# Substitutions in a minibinder against ferrous iron transport protein A

Target, from Staphylococcus ferrous iron transport protein A: MTHVAEAQLGVNYVVTTLNMKNTNLKHRLRALGCVEGCQLQVQQKGLFKGPCTININGQHISIRYCDACNICLEHCHE

Starting binder, 69 residues: GIERFIYFAESVAEARRIIDRIRRRALRMTHERVAPDTFVVLYIEIDPKTGKEVPKRATIFIEGYSHNQ

This is the structural model for those sequences.
Amino acid sequence: MTHVAEAQLGVNYVVTTLNMKNTNLKHRLRALGCVEGCQLQVQQKGLFKGPCTININGQHISIRYCDACNICLEHCHE
Amino acid sequence: GIERFIYFAESVAEARRIIDRIRRRALRMTHERVAPDTFVVLYIEIDPKTGKEVPKRATIFIEGYSHNQ
Repeated sequence: MTHVAEAQLGVNYVVTTLNMKNTNLKHRLRALGCVEGCQLQVQQKGLFKGPCTININGQHISIRYCDACNICLEHCHE
Repeated sequence: GIERFIYFAESVAEARRIIDRIRRRALRMTHERVAPDTFVVLYIEIDPKTGKEVPKRATIFIEGYSHNQ
């Protein structure tokens, strides 16, 4: 079990939980397809707790470090 | 097809800093505030691998925007 901020770049993961308290952000992310069970890859991570870029449905989404820590992931098997 | 980018900002000032970063790397750029909490930026960048112009669109959502503050 891990999260977006610590995920390995270019590896497929499945979203398990969105833990952020910011409900507006959570709703926007869900509307963009970032929901439990979706697959995502982390494309880029900024240094020194910089933003993370994820790709969902062909969109490049930049997520702050603190919010990225709240997108929980599991490795895709196989 | 146009590449799509999504950003979240905590303030108008942060959103404008994101726009400024795009402006510095873009060949051409325009932006519009399409809603109180949303900027759309249309721009062109040069693909460093191919040298071709690539059209891109960024949407910047401002979280916590309040006209009451």

The site combines a target strand, Gln59 to Ile63, with a helix bearing Leu25, Arg28, Leu29 and Leu32, flanked by target loop residues Asn22 and Arg64. The binder's first strand pairs with the target strand through backbone hydrogen bonds.

All structures here are modelled, so every binding effect is a prediction rather than a measurement. Each mutant is made from the reference, the best design so far, and compared with it. Residues belong to the binder unless assigned to the target.

1. R4N, Y7F and F61L replace side chains touching target Gln59, Ser62 and Arg28, respectively; Arg4 also hydrogen-bonds to the backbone of target Asn57. The predicted effect is to reduce binding sharply. No reliable pose emerges, so contacts cannot identify the cause.

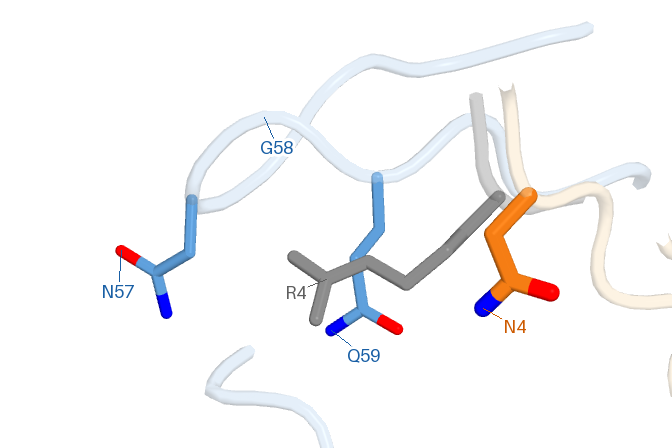
R4N beside target Asn57, Gly58 and Gln59, with the old side chain gray, the new one orange and target residues blue. The close-ups each come from a single predicted structure, whose polar contacts are dashed; the text follows the consensus of the predictions, so the two can differ.

2. F5R and Y7A replace rings lying against target His60 and Ser62, while E63A removes an acid contacting target Asn22, Leu25 and Arg64. One would expect this mutant to bind far more weakly. Its placement is uncertain, plausibly because aromatic packing and a salt bridge go together.

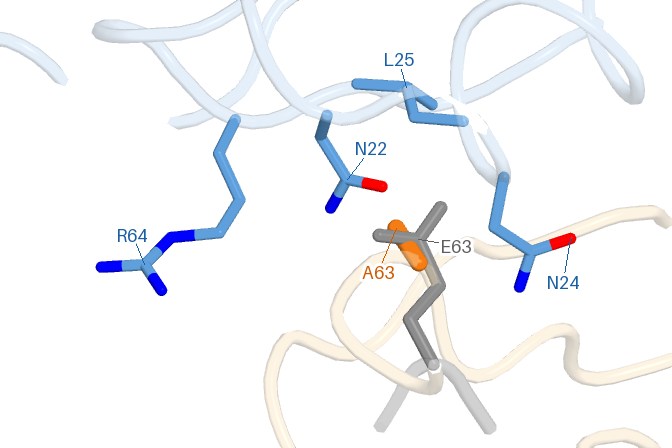
E63A beside target Asn22, Leu25 and Arg64.

3. F5Y alters the ring on target His60, I6F enlarges the residue on target Leu32 and Ile61, and E14H changes a helix position without steady contact. These seem not to matter for predicted binding and are not kept. Tyr5 and Phe6 preserve the old contacts, and Phe6 adds target Gln59, suggesting some room at both positions.

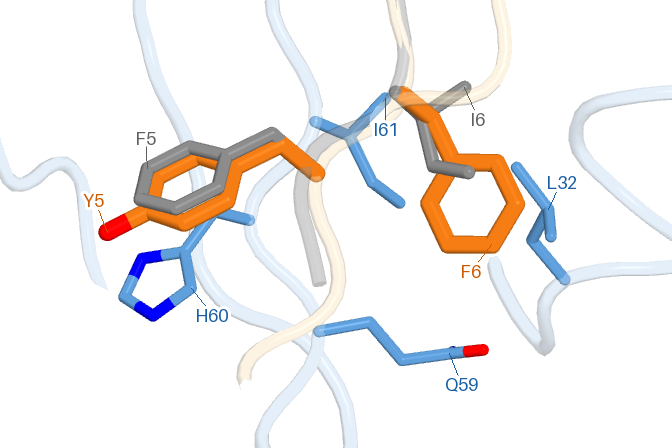
I6F and F5Y beside target Leu32, Gln59, His60 and Ile61.

4. I6N and Y7Q put amides where side chains meet target Leu32, Ile61 and Ser62; E10D shortens the acid paired with target Arg64. Computed binding falls steeply, with no dependable pose. A polar Asn6 probably suits its hydrophobic neighbours poorly.

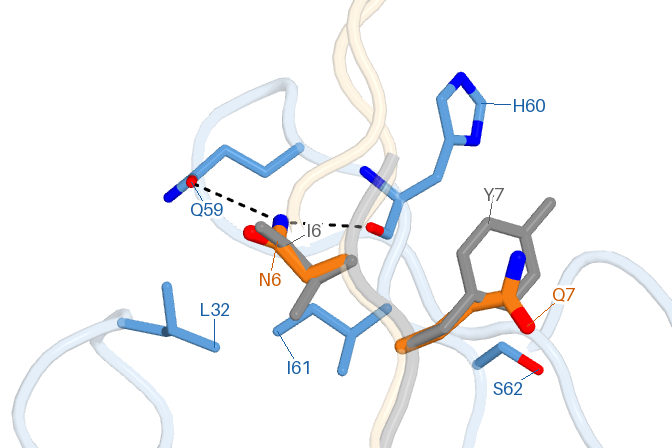
I6N and Y7Q beside target Leu32, Ile61 and Ser62.

5. R4L, Y7S and F61E change the residues resting on target Gln59, Ser62 and Arg28. Much weaker binding is expected, and the pose is unresolved. Glutamate could in principle pair with arginine, but any such attraction apparently cannot offset the other changes.

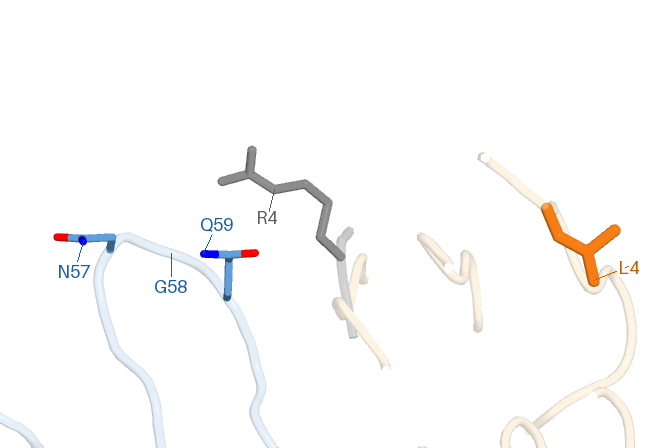
R4L, with the mutant laid onto the earlier design's pose, beside target Asn57, Gly58 and Gln59.

6. Y7F removes a hydroxyl from the residue on target Ser62, and F8L replaces the ring nestled among target Leu25, Arg28, Leu29 and Ile63. The pair seems to hurt predicted binding badly. No convincing complex results; leucine may be too small for the space Phe8 fills.

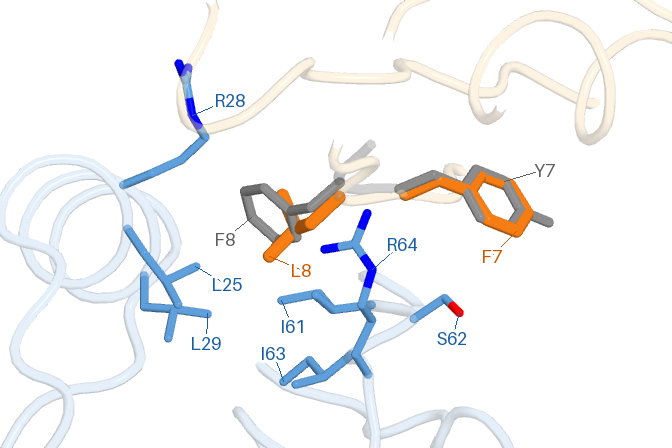
F8L and Y7F beside target Leu25, Arg28, Leu29, Ser62 and Ile63.

7. F5H changes the ring on target His60, and F8I the ring spanning the target's helix and strand. The modelled effect is a large loss of binding. His5 keeps its contact, but Ile8 packs only against target Leu25. A new backbone bond from Ile8 to target Ser62 apparently does not compensate.

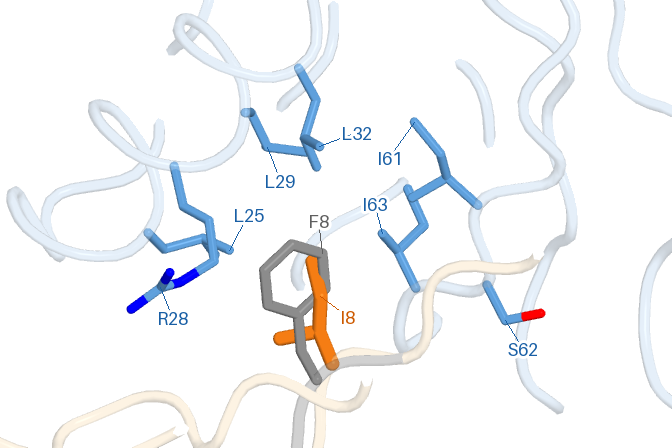
F8I beside target Leu25, Arg28, Leu29 and Ile63.

8. F5I and F61L make aliphatic residues of the rings on target His60 and Arg28. One would expect far weaker binding. The pose is unreliable, but flat rings may suit the flat imidazole and guanidinium groups better than branched chains do.

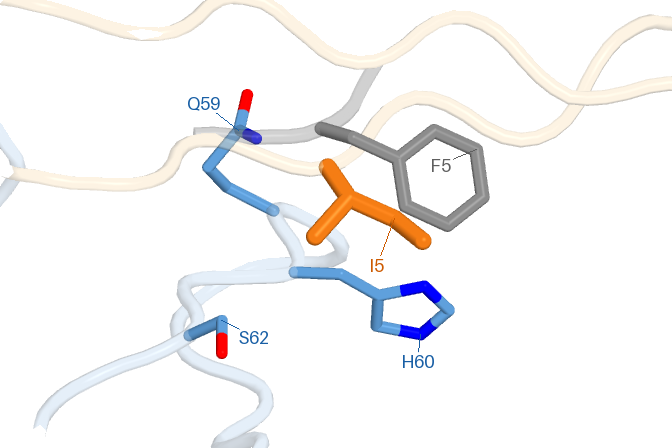
F5I beside target Gln59, His60 and Ser62.

9. F8Y, D37N and F61H all alter neighbours of target Arg28, which lies against both rings and forms a salt bridge with Asp37. They seem very damaging to predicted binding. No trustworthy pose remains; losing the charge and making both rings more polar could each contribute.

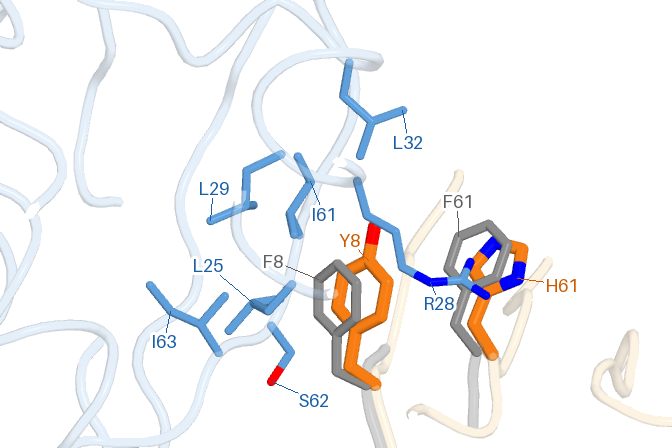
F8Y and F61H beside target Leu25, Arg28, Leu29 and Ile63.

10. R4I replaces the arginine contacting target Asn57, Gln59 and His60; I44T changes a residue without steady contact; E63D shortens the acid at target Asn22, Leu25 and Arg64. The predicted effect is improved binding, and this mutant becomes the reference. Ile4 loses only the bond to target Asn57, and Asp63 keeps its partners. These contacts do not explain the gain, though β-branched isoleucine generally suits strands.

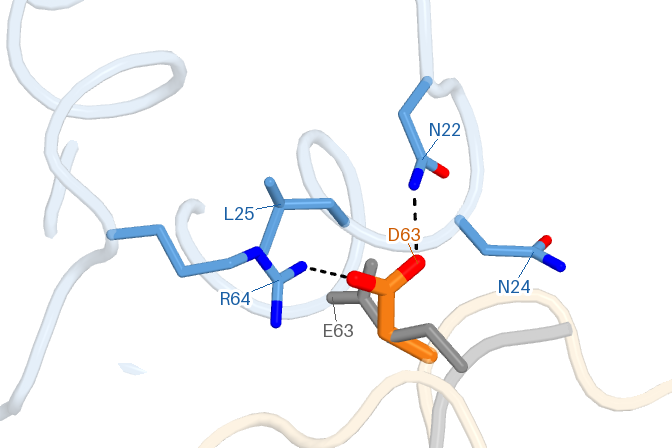
E63D beside target Asn22, Leu25 and Arg64.

11. Y7R, F8I and F61Y change the rings on target Ser62, the target's Leu25 patch and target Arg28. This mutant is expected to bind much more weakly. It cannot be placed reliably, perhaps partly because isoleucine lacks the reach of Phe8.

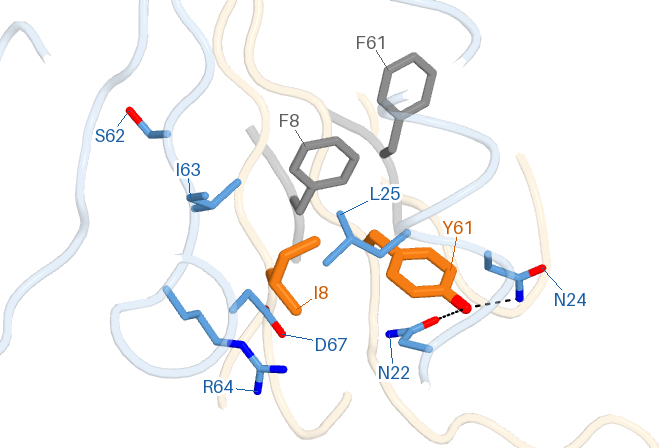
F8I and F61Y beside target Leu25, Ser62, Ile63 and Arg64.

12. F5E puts an acid in place of the ring on target His60; D63F does the reverse at target Asn22, Leu25 and Arg64. Computed binding seems to suffer greatly, and no clear pose appears. The missing ring at position 5 or the bulk at 63 might be responsible.

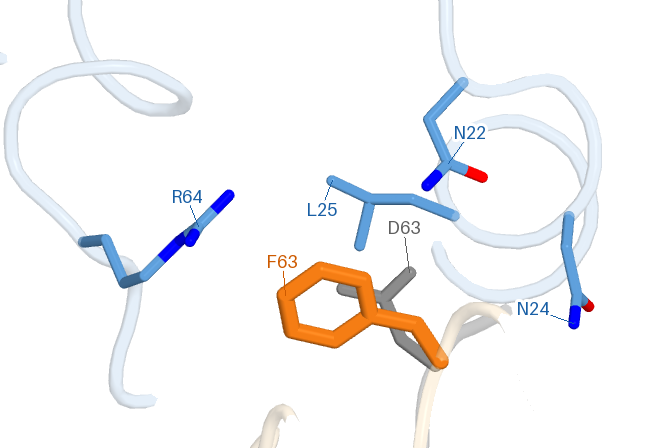
D63F beside target Asn22, Leu25 and Arg64.

13. I4V trims the residue on target Gln59, and F8I replaces the ring between the target's helix and strand. Together they reduce predicted binding severely. Val4 keeps only its backbone pairing, Ile8 touches only target Leu25, and Asp63 loses its salt bridge. Sparser packing is again a likely cause.

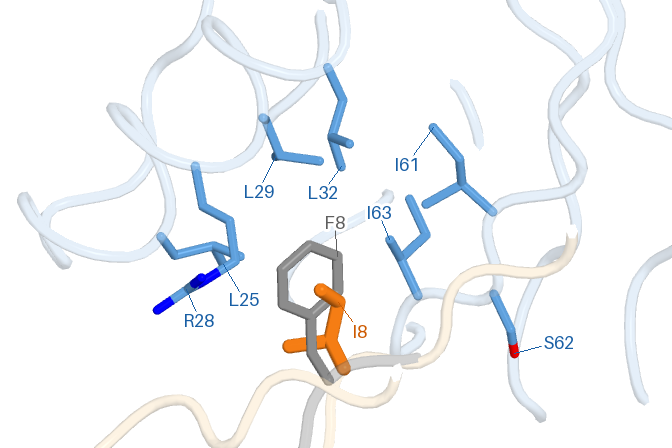
F8I beside target Leu25, Arg28, Leu29 and Ile63.

14. I6A shrinks the residue on target Leu32 and Ile61, and F8L the one reaching target Leu25, Arg28, Leu29 and Ile63. One would expect a large drop in affinity. Ala6 keeps its partners with less surface, while Leu8 misses target Arg28 and Leu29, probably leaving the hydrophobic patch underfilled.

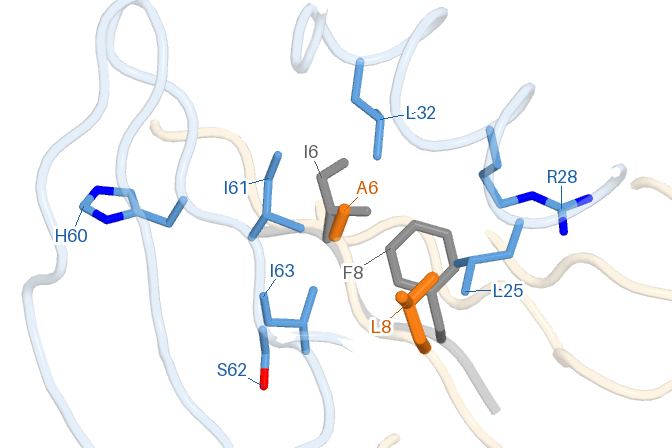
F8L and I6A beside target Leu25, Arg28, Leu32, Ile61 and Ile63.

15. E14D changes a residue without steady contact, and G64D a glycine grazing target Asn24. The pair seems to make little difference to predicted binding and is not kept. Neither aspartate engages the target steadily. Tyr65 gains contact with target Asn22 while Phe8 loses a backbone hydrogen bond to target Arg64, possibly an even trade.

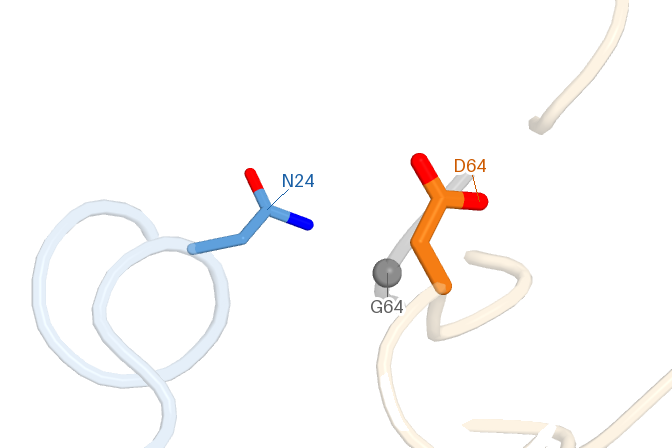
G64D beside target Asn24.

16. D37R and D63Y replace the acids paired with target Arg28 and Arg64, and G64H the glycine near target Asn24. The computed effect is much poorer binding. None of the new residues makes steady contact, and Phe61 leaves target Arg28. Repulsion between that arginine and Arg37 may contribute.

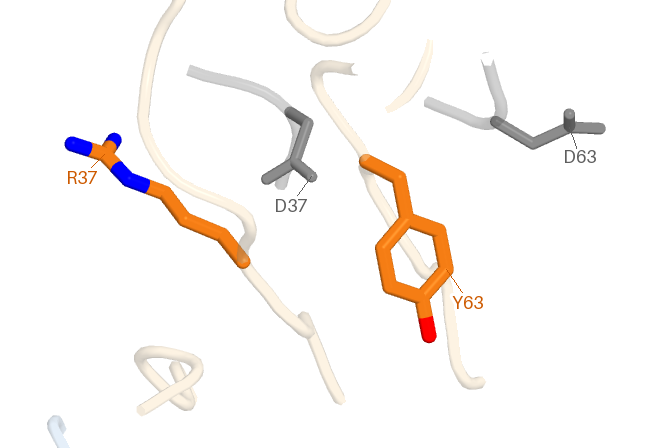
D63Y and D37R, with the old binder laid onto the new pose and no target residue close enough to draw.

17. H31V changes a second-strand residue without steady contact, and G64N the glycine brushing target Asn24. One would expect tighter binding, and this mutant becomes the reference. Neither new residue holds the target steadily, but Glu3 hydrogen-bonds to target His60, Tyr65 meets target Asn22, and Asp63 loses its salt bridge. The benefit may be indirect, perhaps through valine's preference for strands.

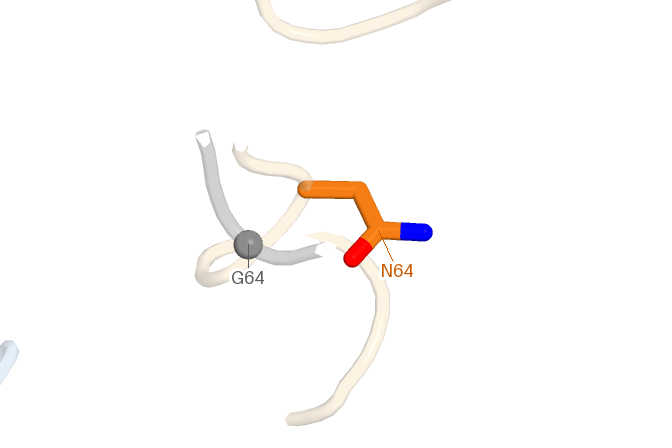
G64N, with the old binder laid onto the new pose and no target residue close enough to draw.

18. F5Y and I6V alter the residues on target His60, Leu32 and Ile61; D63L replaces the acid hydrogen-bonded to target Asn22. They seem to help predicted binding and are carried forward. Tyr5 and Val6 retain their contacts, and Leu63 lies against target Asn24 and Leu25. Phe8 adds target Ile61 and Asn64 gains a backbone hydrogen bond with target Asn24, although the recent Glu3 and Tyr65 contacts disappear. Better packing plausibly outweighs the lost polar interactions.

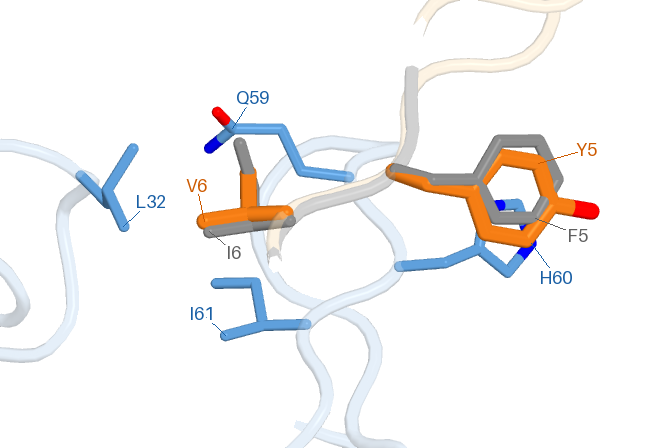
I6V and F5Y beside target Leu32, Gln59, His60 and Ile61.

19. I4V and F61V shrink the residues on target Gln59 and Arg28, while F8Y adds a hydroxyl to the ring in the target's hydrophobic patch. The predicted effect is to weaken binding greatly. No credible pose results; burying a hydroxyl and losing the Phe61 ring are both possible costs.

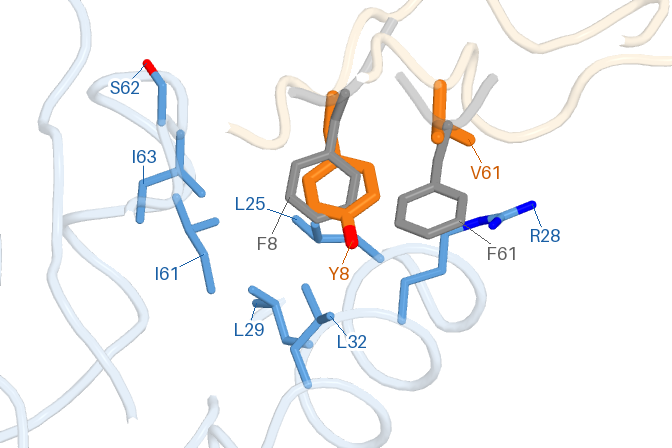
F8Y and F61V beside target Leu25, Arg28, Leu29, Ile61 and Ile63.

The best design is mutant 18, predicted to bind far better than the start. It carries R4I, F5Y, I6V, H31V, I44T, E63L and G64N.

Final sequence: GIEIYVYFAESVAEARRIIDRIRRRALRMTVERVAPDTFVVLYTEIDPKTGKEVPKRATIFILNYSHNQ

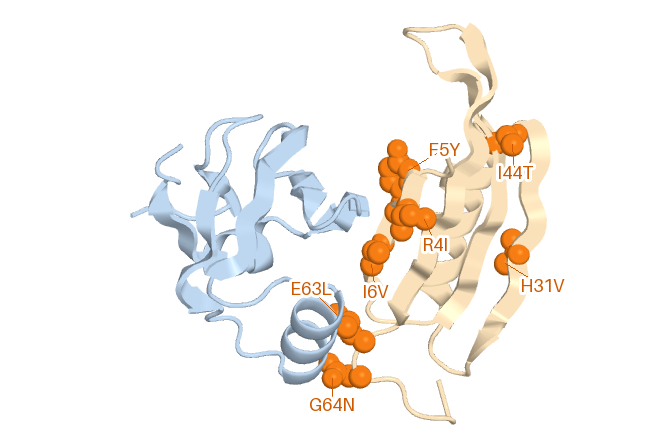
The final complex, with the target pale blue, the binder pale orange and side chains that differ from the start as orange spheres.

The predictions favor a binder strand whose positions 4 and 6 pair with the backbone of target His60 and Ser62. Isoleucine suits position 4, and position 6 accepts hydrophobic valine, isoleucine or phenylalanine. They favor phenylalanine or tyrosine at 5, tyrosine at 7, and phenylalanine at 8 to span the target's helix and strand. Phe61 and Asp37 offer target Arg28 a ring and a countercharge. Position 63 need not be acidic, since leucine serves against target Asn24 and Leu25, with Asn64 alongside.

The predictions discourage leucine, isoleucine or tyrosine at 8, charge at 5, a polar or tiny residue at 6, aromatic bulk at 63, and replacing Tyr7, Asp37 or Phe61. Because every mutant combines substitutions, each of these preferences remains an inference.